User: An arginine in a loop of my target, a VRR-NUC domain-containing protein from Lactobacillales, stands out at a site otherwise rich in acidic residues. How does this antibody Fv meet it?

The target sequence is MESEHSVQSNIMMELSKSGCTVFRSNAGKVRTYDGRNIVLFPKGTPDLLGFRHADGKMFFVEVKNDIGRLRPDQIRFAKFIRQFPVLYGVARSVDDALEIIEGK

The starting design is VH: EVQLVQSGAEVKKPGSSVKVSCKASGGTFRLGRISWVRQAPGQGLEWMGVITSSSGTTNYAQKFQGRVTITADESTSTAYMELSSLRSEDTAVYYCARRAASSLALDSWGQGTLVTVSS VL: NFMLTQPHSVSESPGKTVTISCTRSSGSIDSLYVQWYQQRPGSAPTTVIYEDNLRPSGVPDRFSGSIDSSSNSASLTISGLKTEDEADYYCQSSDSSLNTRVFGGGTKLTVL

This is the structural model for those sequences.
């Protein structure tokens, strides 16, 4: 059985081979060793983001295992982002991720 | 708008095997995740199993474990379902169905393949 | 594992509203997503609701899906019934322990 982490790593590798630059997002807050909070991406930001080289089109890819449900913050993000001309999708396999970045 | 085209109807004898093909075209060039669902005459839908084409990983319904084999050939964009040790109750229409990205729905279905098991 | 139970048939007049239930026998209905499929005679199924309450492109908004935790059921509601809605309807959910899909038994909708 493939974990979400393993699926994410495989997706990053295959997207990089497919004419994309992809980054792993970090959401929420981290506390520095000197006690300050650094605010990262908002909660609900998809696990992966980047751009397609051919046209510069930005993408967001939410990674889930085969049957995982989206959290409410992820649903709100999806609803928001779909109104813009960027690529967005939920990938539960490498095949899903490739299909998302091959979109219009 | 992925399109799934299945192989033609077959008539089989009890105890034999059948292998149904499902070729994907249009939209993406990737097979992705292909499920097989059957429907006996006048009956409901019955999920048989799935293949994840990128990994070759399969998962079968318990009822068919040991009799069903699902395979995929990415180079021809074709999935296959083989059912062995056929019985008369295996007479059904067999569908392949594909799940699109971002959805759990089986949103692309083949036209169905009638398999008739009779002596 | 679990079963999804649907009424065998329902009927209603054009212009009215019908609700088709889908009751899960064990485990919680709202723990995993529910899909709904429409199948006309001689045709492959098509999706009318996915992930509890979402409509695919091209499905009219008179189709809606809902979850009722208290009765452990999902429902497909079709308002403003048209004769073209006459079909078999199947709910579908997943079994997380077996990693399989489960269909309900199907409901024949007659529009009179």
């Amino acid at each position: 059985m493939e974990s979400e982490h393993s699926v994410q790593s495989n997706i990053m590798m295959e997207l990089s081979k497919s004419g994309c630059t992809v980054f792993r997002s970090n959401a929420g807050k981290v506390r520095t060793y000197d006690g300050r909070n650094i605010v990262l991406f908002p909660k609900g930001t998809p696990d992966l983001l980047g751009f397609r080289h051919a046209d510069g089109k930005m993408f967001f890819v939410e990674v889930k295992n085969d049957i995982g449900r989206l959290r409410p913050d992820q649903i709100r993000f999806a609803k928001f982002i779909r109104q813009f001309p960027v690529l967005y999708g939920v990938a539960r396999s490498v095949d899903d991720a490739l299909e998302i970045i091959e979109g219009k | 708008e992925v399109q799934l085209v299945q192989s033609g109807a077959e008539v089989k004898k009890p105890g034999s095997s059948v292998k149904v093909s499902c070729k994907a075209s249009g939209g993406t060039f990737r097979l992705g995740r292909i499920s097989w669902v059957r429907q006996a005459p006048g009956q409901g839908l019955e999920w048989m199993g799935v293949i994840t084409s990128s990994s070759g990983t399969t998962n079968y319904a318990q009822k068919f474990q040991g009799r069903v084999t699902i395979t995929a050939d990415e180079s021809t964009s074709t999935a296959y379902m083989e059912l062995s040790s056929l019985r008369s109750e295996d007479t059904a229409v067999y569908y392949c169905a594909r799940r699109a990205a971002s959805s759990l729905a089986l949103d692309s279905w083949g036209q169905g393949t009638l398999v008739t098991v009779s002596s | 594992n679990f079963m999804l139970t649907q009424p065998h048939s329902v009927s209603e007049s054009p212009g009215k509203t019908v609700t088709i239930s889908c009751t899960r026998s064990s485990g919680s209905i709202d723990s995993l997503y529910v899909q709904w499929y429409q199948q006309r005679p001689g045709s492959a199924p098509t999706t009318v609701i996915y992930e509890d309450n979402l409509r695919p492109s091209g499905v009219p908004d008179r189709f809606s899906g809902s979850i009722d935790s208290s009765s452990n059921s999902a429902s497909l509601t079709i308002s403003g019934l048209k004769t073209e809605d006459e079909a078999d309807y199947y709910c579908q959910s997943s079994d997380s322990s077996l990693n399989t899909r489960v269909f309900g038994g199907g409901t024949k909708l007659t529009v009179l």

Expert: That arginine, R69, lies against Y33 of the light chain (LC) and forms a salt bridge with LC D52. The heavy chain (HC) meets the target's acids, pairing HC R30 with E102, HC R33 with D66, HC R98 with E99 and HC R99 with D96. Residues without a chain label belong to the target, and numbering is sequential along each chain. All structures and outcomes here come from computation, not from laboratory measurement.

User: What does LC N99Y, in CDR-L3, do?

Expert: It is predicted to weaken binding, so the starting design stays. The asparagine only grazes D66 and I67 in a target loop. The mutant cannot be placed reliably on the target, which leaves no new contacts to explain the loss.

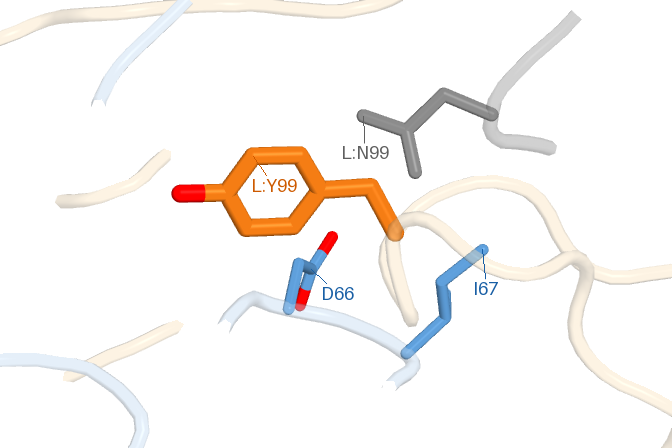
LC N99Y is laid onto the earlier design's pose near D66 and I67, with the old side chain gray, the new one orange and target residues blue. In every panel, a dashed line is a polar contact in that particular model; some don't hold up in repeat predictions, and the text doesn't count them.

User: What about LC L32N, in CDR-L1?

Expert: This mutant is a better predicted binder and becomes the best design so far. The leucine rests on I67 and makes a backbone hydrogen bond to R69, whereas the smaller, polar asparagine only brushes them. LC D30 also loses its backbone hydrogen bond to R69. In exchange, LC S94 settles against I67, LC N99 meets D66, and LC R101 forms a salt bridge with D66. The benefit may therefore come from letting CDR-L3 engage the target loop.

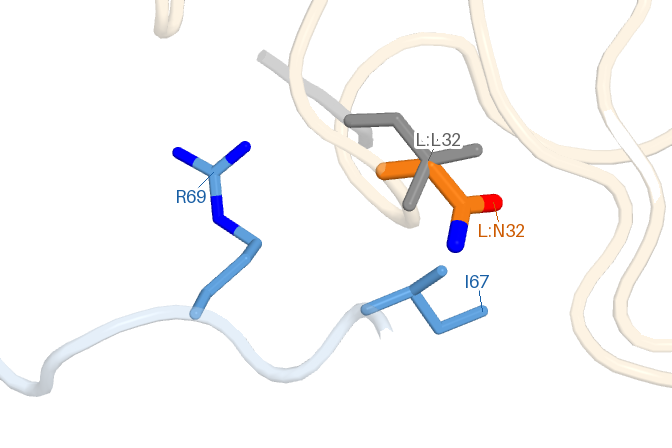
LC L32N is shown with target residues I67 and R69.

User: With that kept, how does HC L104E in CDR-H3 fare?

Expert: It is predicted to be severely damaging and is dropped. The leucine lies against R92, and the mutant has no dependable modelled pose. Glutamate might seem a natural partner for arginine, but arginine also offers a hydrocarbon stem and a flat face for packing, which may suit leucine better.

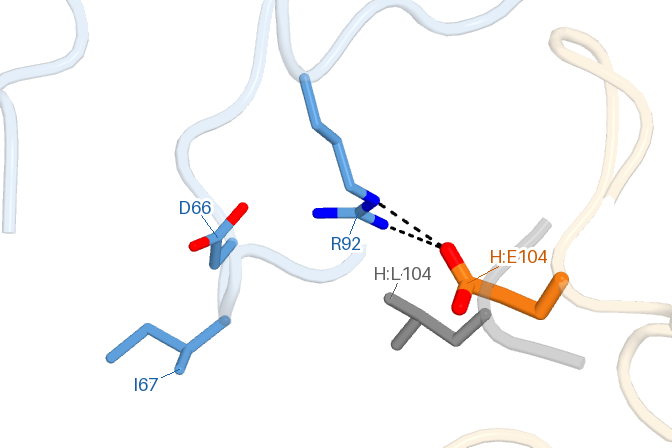
HC L104E is shown with target residues D66, I67 and R92.

User: And HC R30Y, in CDR-H1?

Expert: The substitution is predicted to impair binding greatly, so arginine stays. It leans on L98 and pairs with E102 on a target helix. Tyrosine cannot supply that positive charge, a plausible cause, though the mutant's placement is too uncertain to confirm it.

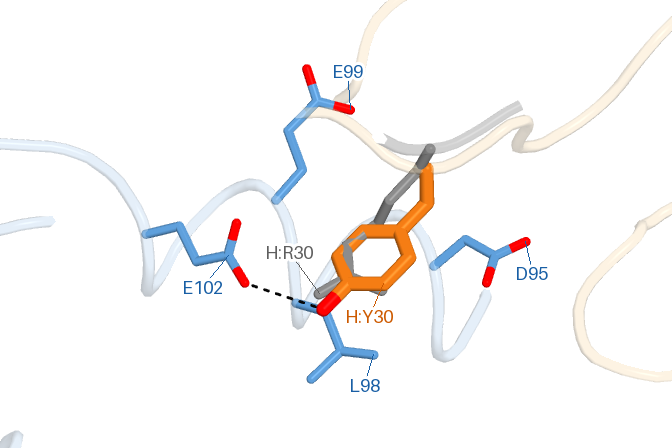
HC R30Y appears with D95, L98, E99 and E102 of the target.

User: What happens with HC R30M at the same position?

Expert: This is a far poorer predicted binder and is also set aside. No trustworthy pose emerges. Methionine could in principle mimic the arginine's long stem against L98, but not its salt bridge to E102, which suggests that a flexible, greasy chain is not enough here.

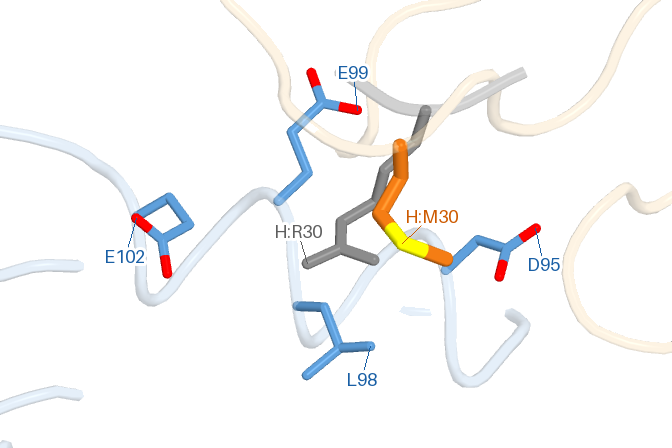
HC R30M appears with D95, L98, E99 and E102 of the target.

User: How does LC N99Y behave now that LC L32N is present?

Expert: It is again predicted to weaken binding and is not kept. In this background the asparagine sits against M1 and D66. Tyrosine keeps M1 but trades D66 for I67, and the salt bridge from LC R101 to D66 disappears. The bulky ring may disturb how CDR-L3 fits the target loop.

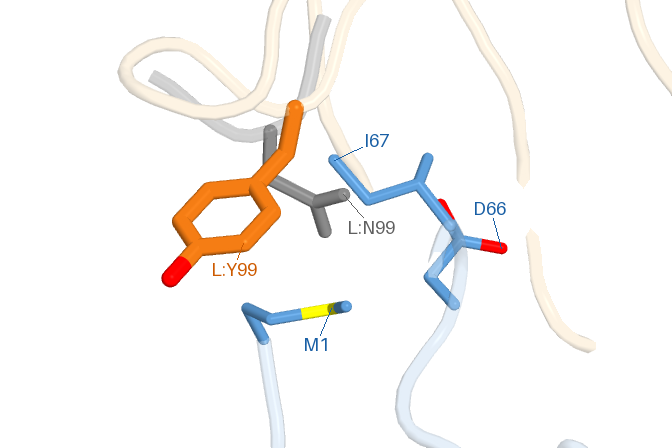
LC N99Y is drawn beside target residues M1, D66 and I67.

User: What comes of HC F29K, in CDR-H1?

Expert: It is predicted to strengthen binding and joins LC L32N in the best design so far. The phenylalanine has no consistent contact with the target, while the lysine lies against E102, and neighbouring HC R30 gains contact with D95. A positive side chain plausibly suits this acidic helix, although the lysine is not modelled as forming a salt bridge.

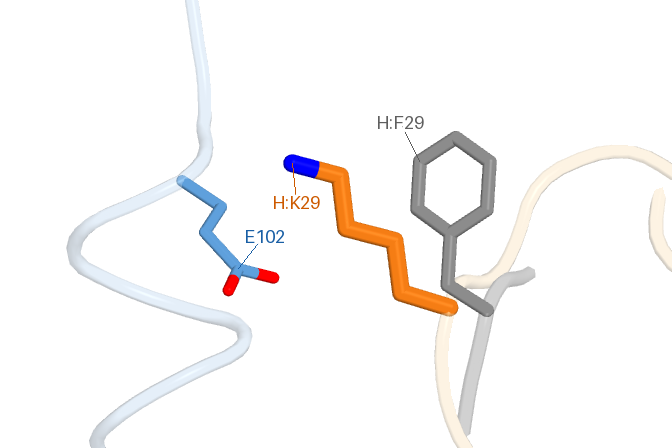
HC F29K is drawn beside target residue E102.

User: With that lysine next door, what does HC R30Y do?

Expert: The mutant is a poorer predicted binder than the best design so far, so arginine remains. Tyrosine holds on to L98 and both touches and hydrogen-bonds to E102, while HC T28 picks up E99. However, the arginine's contact with D95 and its salt bridge to E102 are gone. A neutral hydrogen bond seems an inadequate replacement for the charge pair.

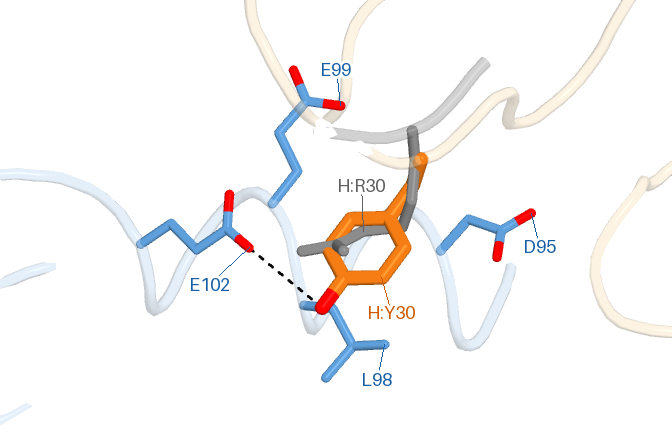
HC R30Y is shown with target residues D95, L98, E99 and E102.

User: How about LC T100V, in CDR-L3?

Expert: That substitution is predicted to be damaging and is left out. Neither threonine nor the similarly shaped valine makes lasting contact with the target. HC K29 loses its contact with E102, but that is on the other chain, and the local contacts do not explain the result.

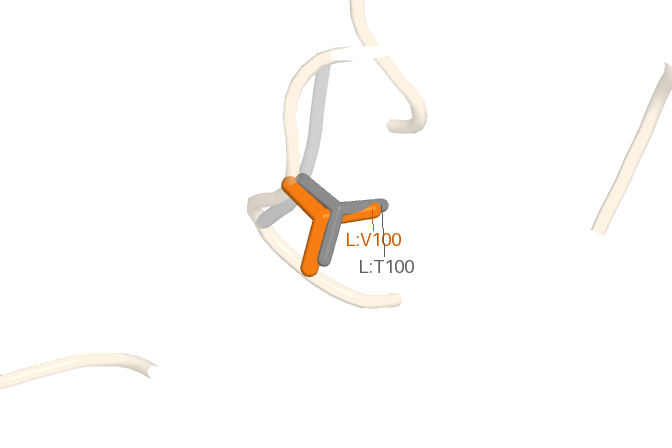
LC T100V is shown with no target residue near enough to draw.

User: And LC N99Y in the design that carries HC F29K?

Expert: Here too it is predicted to impair binding, and it is discarded. The asparagine now rests against D66 and hydrogen-bonds to it. Tyrosine lies against M1 and I67 instead, and HC K29 loses touch with E102. The ring's new contacts apparently do not repay the cost of accommodating it.

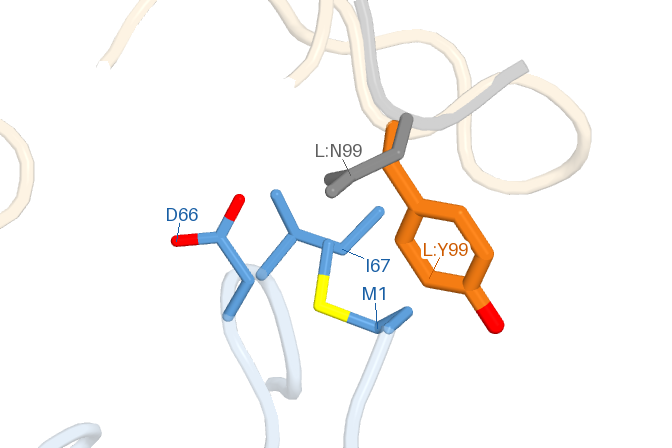
LC N99Y appears with M1, D66 and I67 of the target.

User: What does LC N99G do there?

Expert: It is predicted to improve binding greatly, and it is carried forward with LC L32N and HC F29K. Glycine gives up the hydrogen bond to D66 and only skims M1, D66 and I67, so direct contacts do not account for the gain. Since tyrosine does worse than asparagine and glycine much better, one inference is that the loop benefits from less bulk or more backbone freedom at this spot.

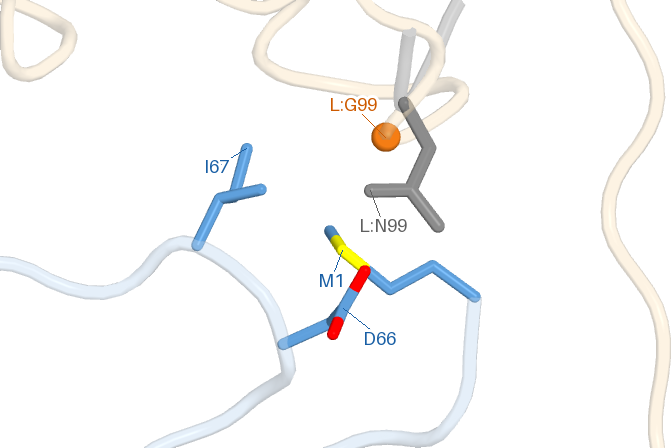
LC N99G appears with M1, D66 and I67 of the target.

User: How does LC Y33P, in CDR-L1, compare with that design?

Expert: It is a much poorer predicted binder, and tyrosine is retained. The tyrosine lies along R69 and hydrogen-bonds to the backbone of L70. Proline touches I67 and R69 but cannot make that bond. LC D30 regains its backbone hydrogen bond to R69 and LC E51 pairs with R92, yet LC S94 loses I67 and LC R101 loses its salt bridge to D66. Proline may shift how the light chain sits, beyond simply removing the aromatic ring.

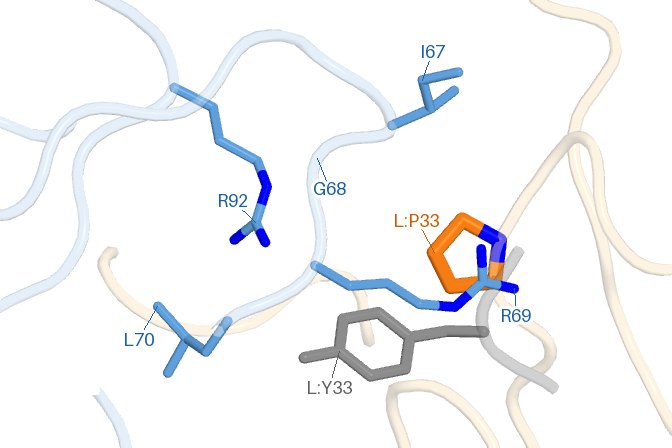
LC Y33P is shown with target residues I67, G68, R69, L70 and R92.

User: What is the effect of LC R101W, in CDR-L3?

Expert: It is predicted to weaken binding sharply and is not adopted. The arginine forms a salt bridge with D66, whereas tryptophan finds no stable partner on the target. HC A101 also loses its backbone hydrogen bond to E99 and its contact with I100, and HC R99 ends up near the similarly charged R92. Losing the charge pair, or adding the large ring, seems to unsettle CDR-H3 as well.

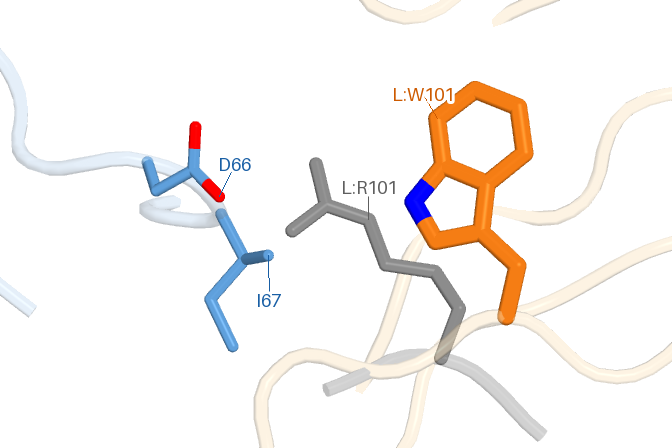
LC R101W is drawn with target residues D66 and I67.

User: And HC S54L, in CDR-H2?

Expert: This one is predicted to be tolerated, with essentially no change, so the best design so far keeps serine. Both residues make a backbone hydrogen bond to D95. Leucine replaces the serine's side-chain hydrogen bond with packing against the same aspartate, apparently an even trade.

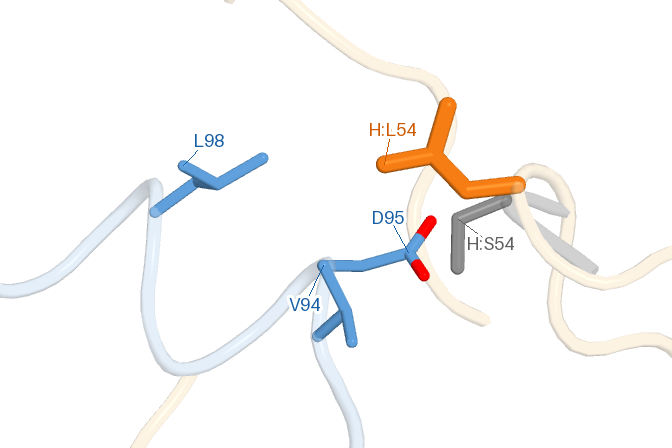
HC S54L is drawn with target residues V94, D95 and L98.

User: What about LC S94G, in CDR-L3?

Expert: The substitution is predicted to be highly damaging, so serine stays. It fits against I67, which glycine scarcely reaches. The lost packing may be responsible, perhaps together with a looser loop. Glycine thus has opposite effects at different places in the same CDR.

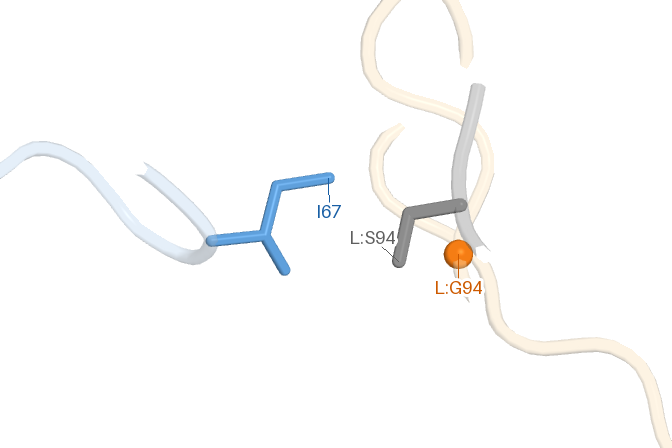
LC S94G is shown beside target residue I67.

User: How does HC G32Y, in CDR-H1, turn out?

Expert: It is predicted to impair binding severely and is rejected. Glycine makes only glancing contact with D95, as tyrosine does with E99, but the surroundings change. HC R33 gains a salt bridge to D96 and a hydrogen bond to the R92 backbone, and HC R99 bonds to the D66 backbone. Meanwhile HC R30 loses L98 and E102, and HC S54 loses its backbone hydrogen bond to D95. The ring probably displaces the heavy chain's loops along the helix.

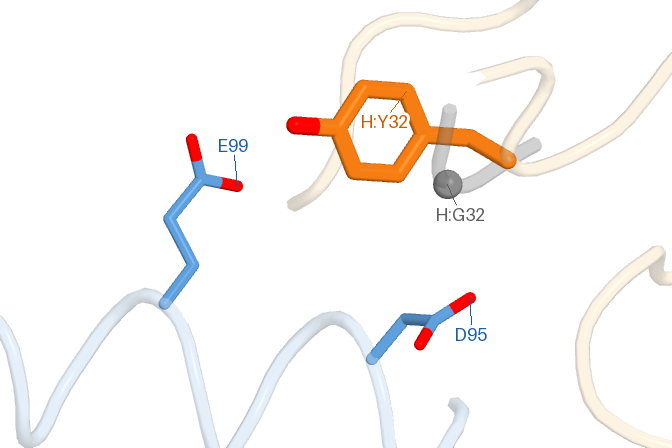
HC G32Y is shown with target residues D95 and E99.

User: Which design is best overall?

Expert: The one combining HC F29K, LC L32N and LC N99G. It is a far better predicted binder than the starting design, and its interface is modelled with confidence.

Its sequence is VH: EVQLVQSGAEVKKPGSSVKVSCKASGGTKRLGRISWVRQAPGQGLEWMGVITSSSGTTNYAQKFQGRVTITADESTSTAYMELSSLRSEDTAVYYCARRAASSLALDSWGQGTLVTVSS VL: NFMLTQPHSVSESPGKTVTISCTRSSGSIDSNYVQWYQQRPGSAPTTVIYEDNLRPSGVPDRFSGSIDSSSNSASLTISGLKTEDEADYYCQSSDSSLGTRVFGGGTKLTVL

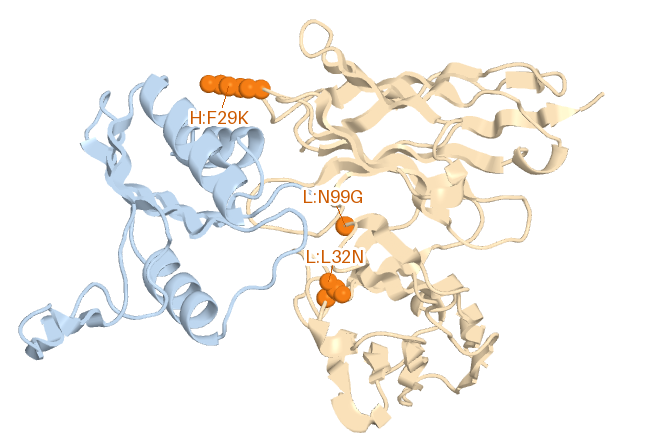
The whole final complex shows the target in pale blue and the binder in pale orange, with side chains that differ from the start as orange spheres.

User: So what does this target want from a binder?

Expert: The predictions favor positive side chains facing its acids: HC R30, HC R98 and HC R99 at the helix residues E102, E99 and D96, and HC R33 and LC R101 at D66. Of these, only HC R30 and LC R101 are probed by substitution. Lysine is also preferred to phenylalanine at HC position 29, though its E102 contact is not a steady feature of the final interface.

Around those charges, they favor a nonpolar HC L104 against R92, an aromatic hydrogen-bond donor at LC Y33 for R69 and L70, and a small LC S94 against I67. The final model also has LC D52 paired with R69, HC A101 against the helix and HC S102 hydrogen-bonded to the strand backbone at V90. Asparagine is preferred to leucine at LC position 32, while HC position 54 accepts serine or leucine.

The predictions argue against neutral replacements for HC R30 or LC R101, an acid at HC L104, proline at LC Y33, glycine at LC S94 and valine at LC T100. At HC position 32 and LC position 99, they favor glycine over a bulky ring, even when the ring brings new contacts.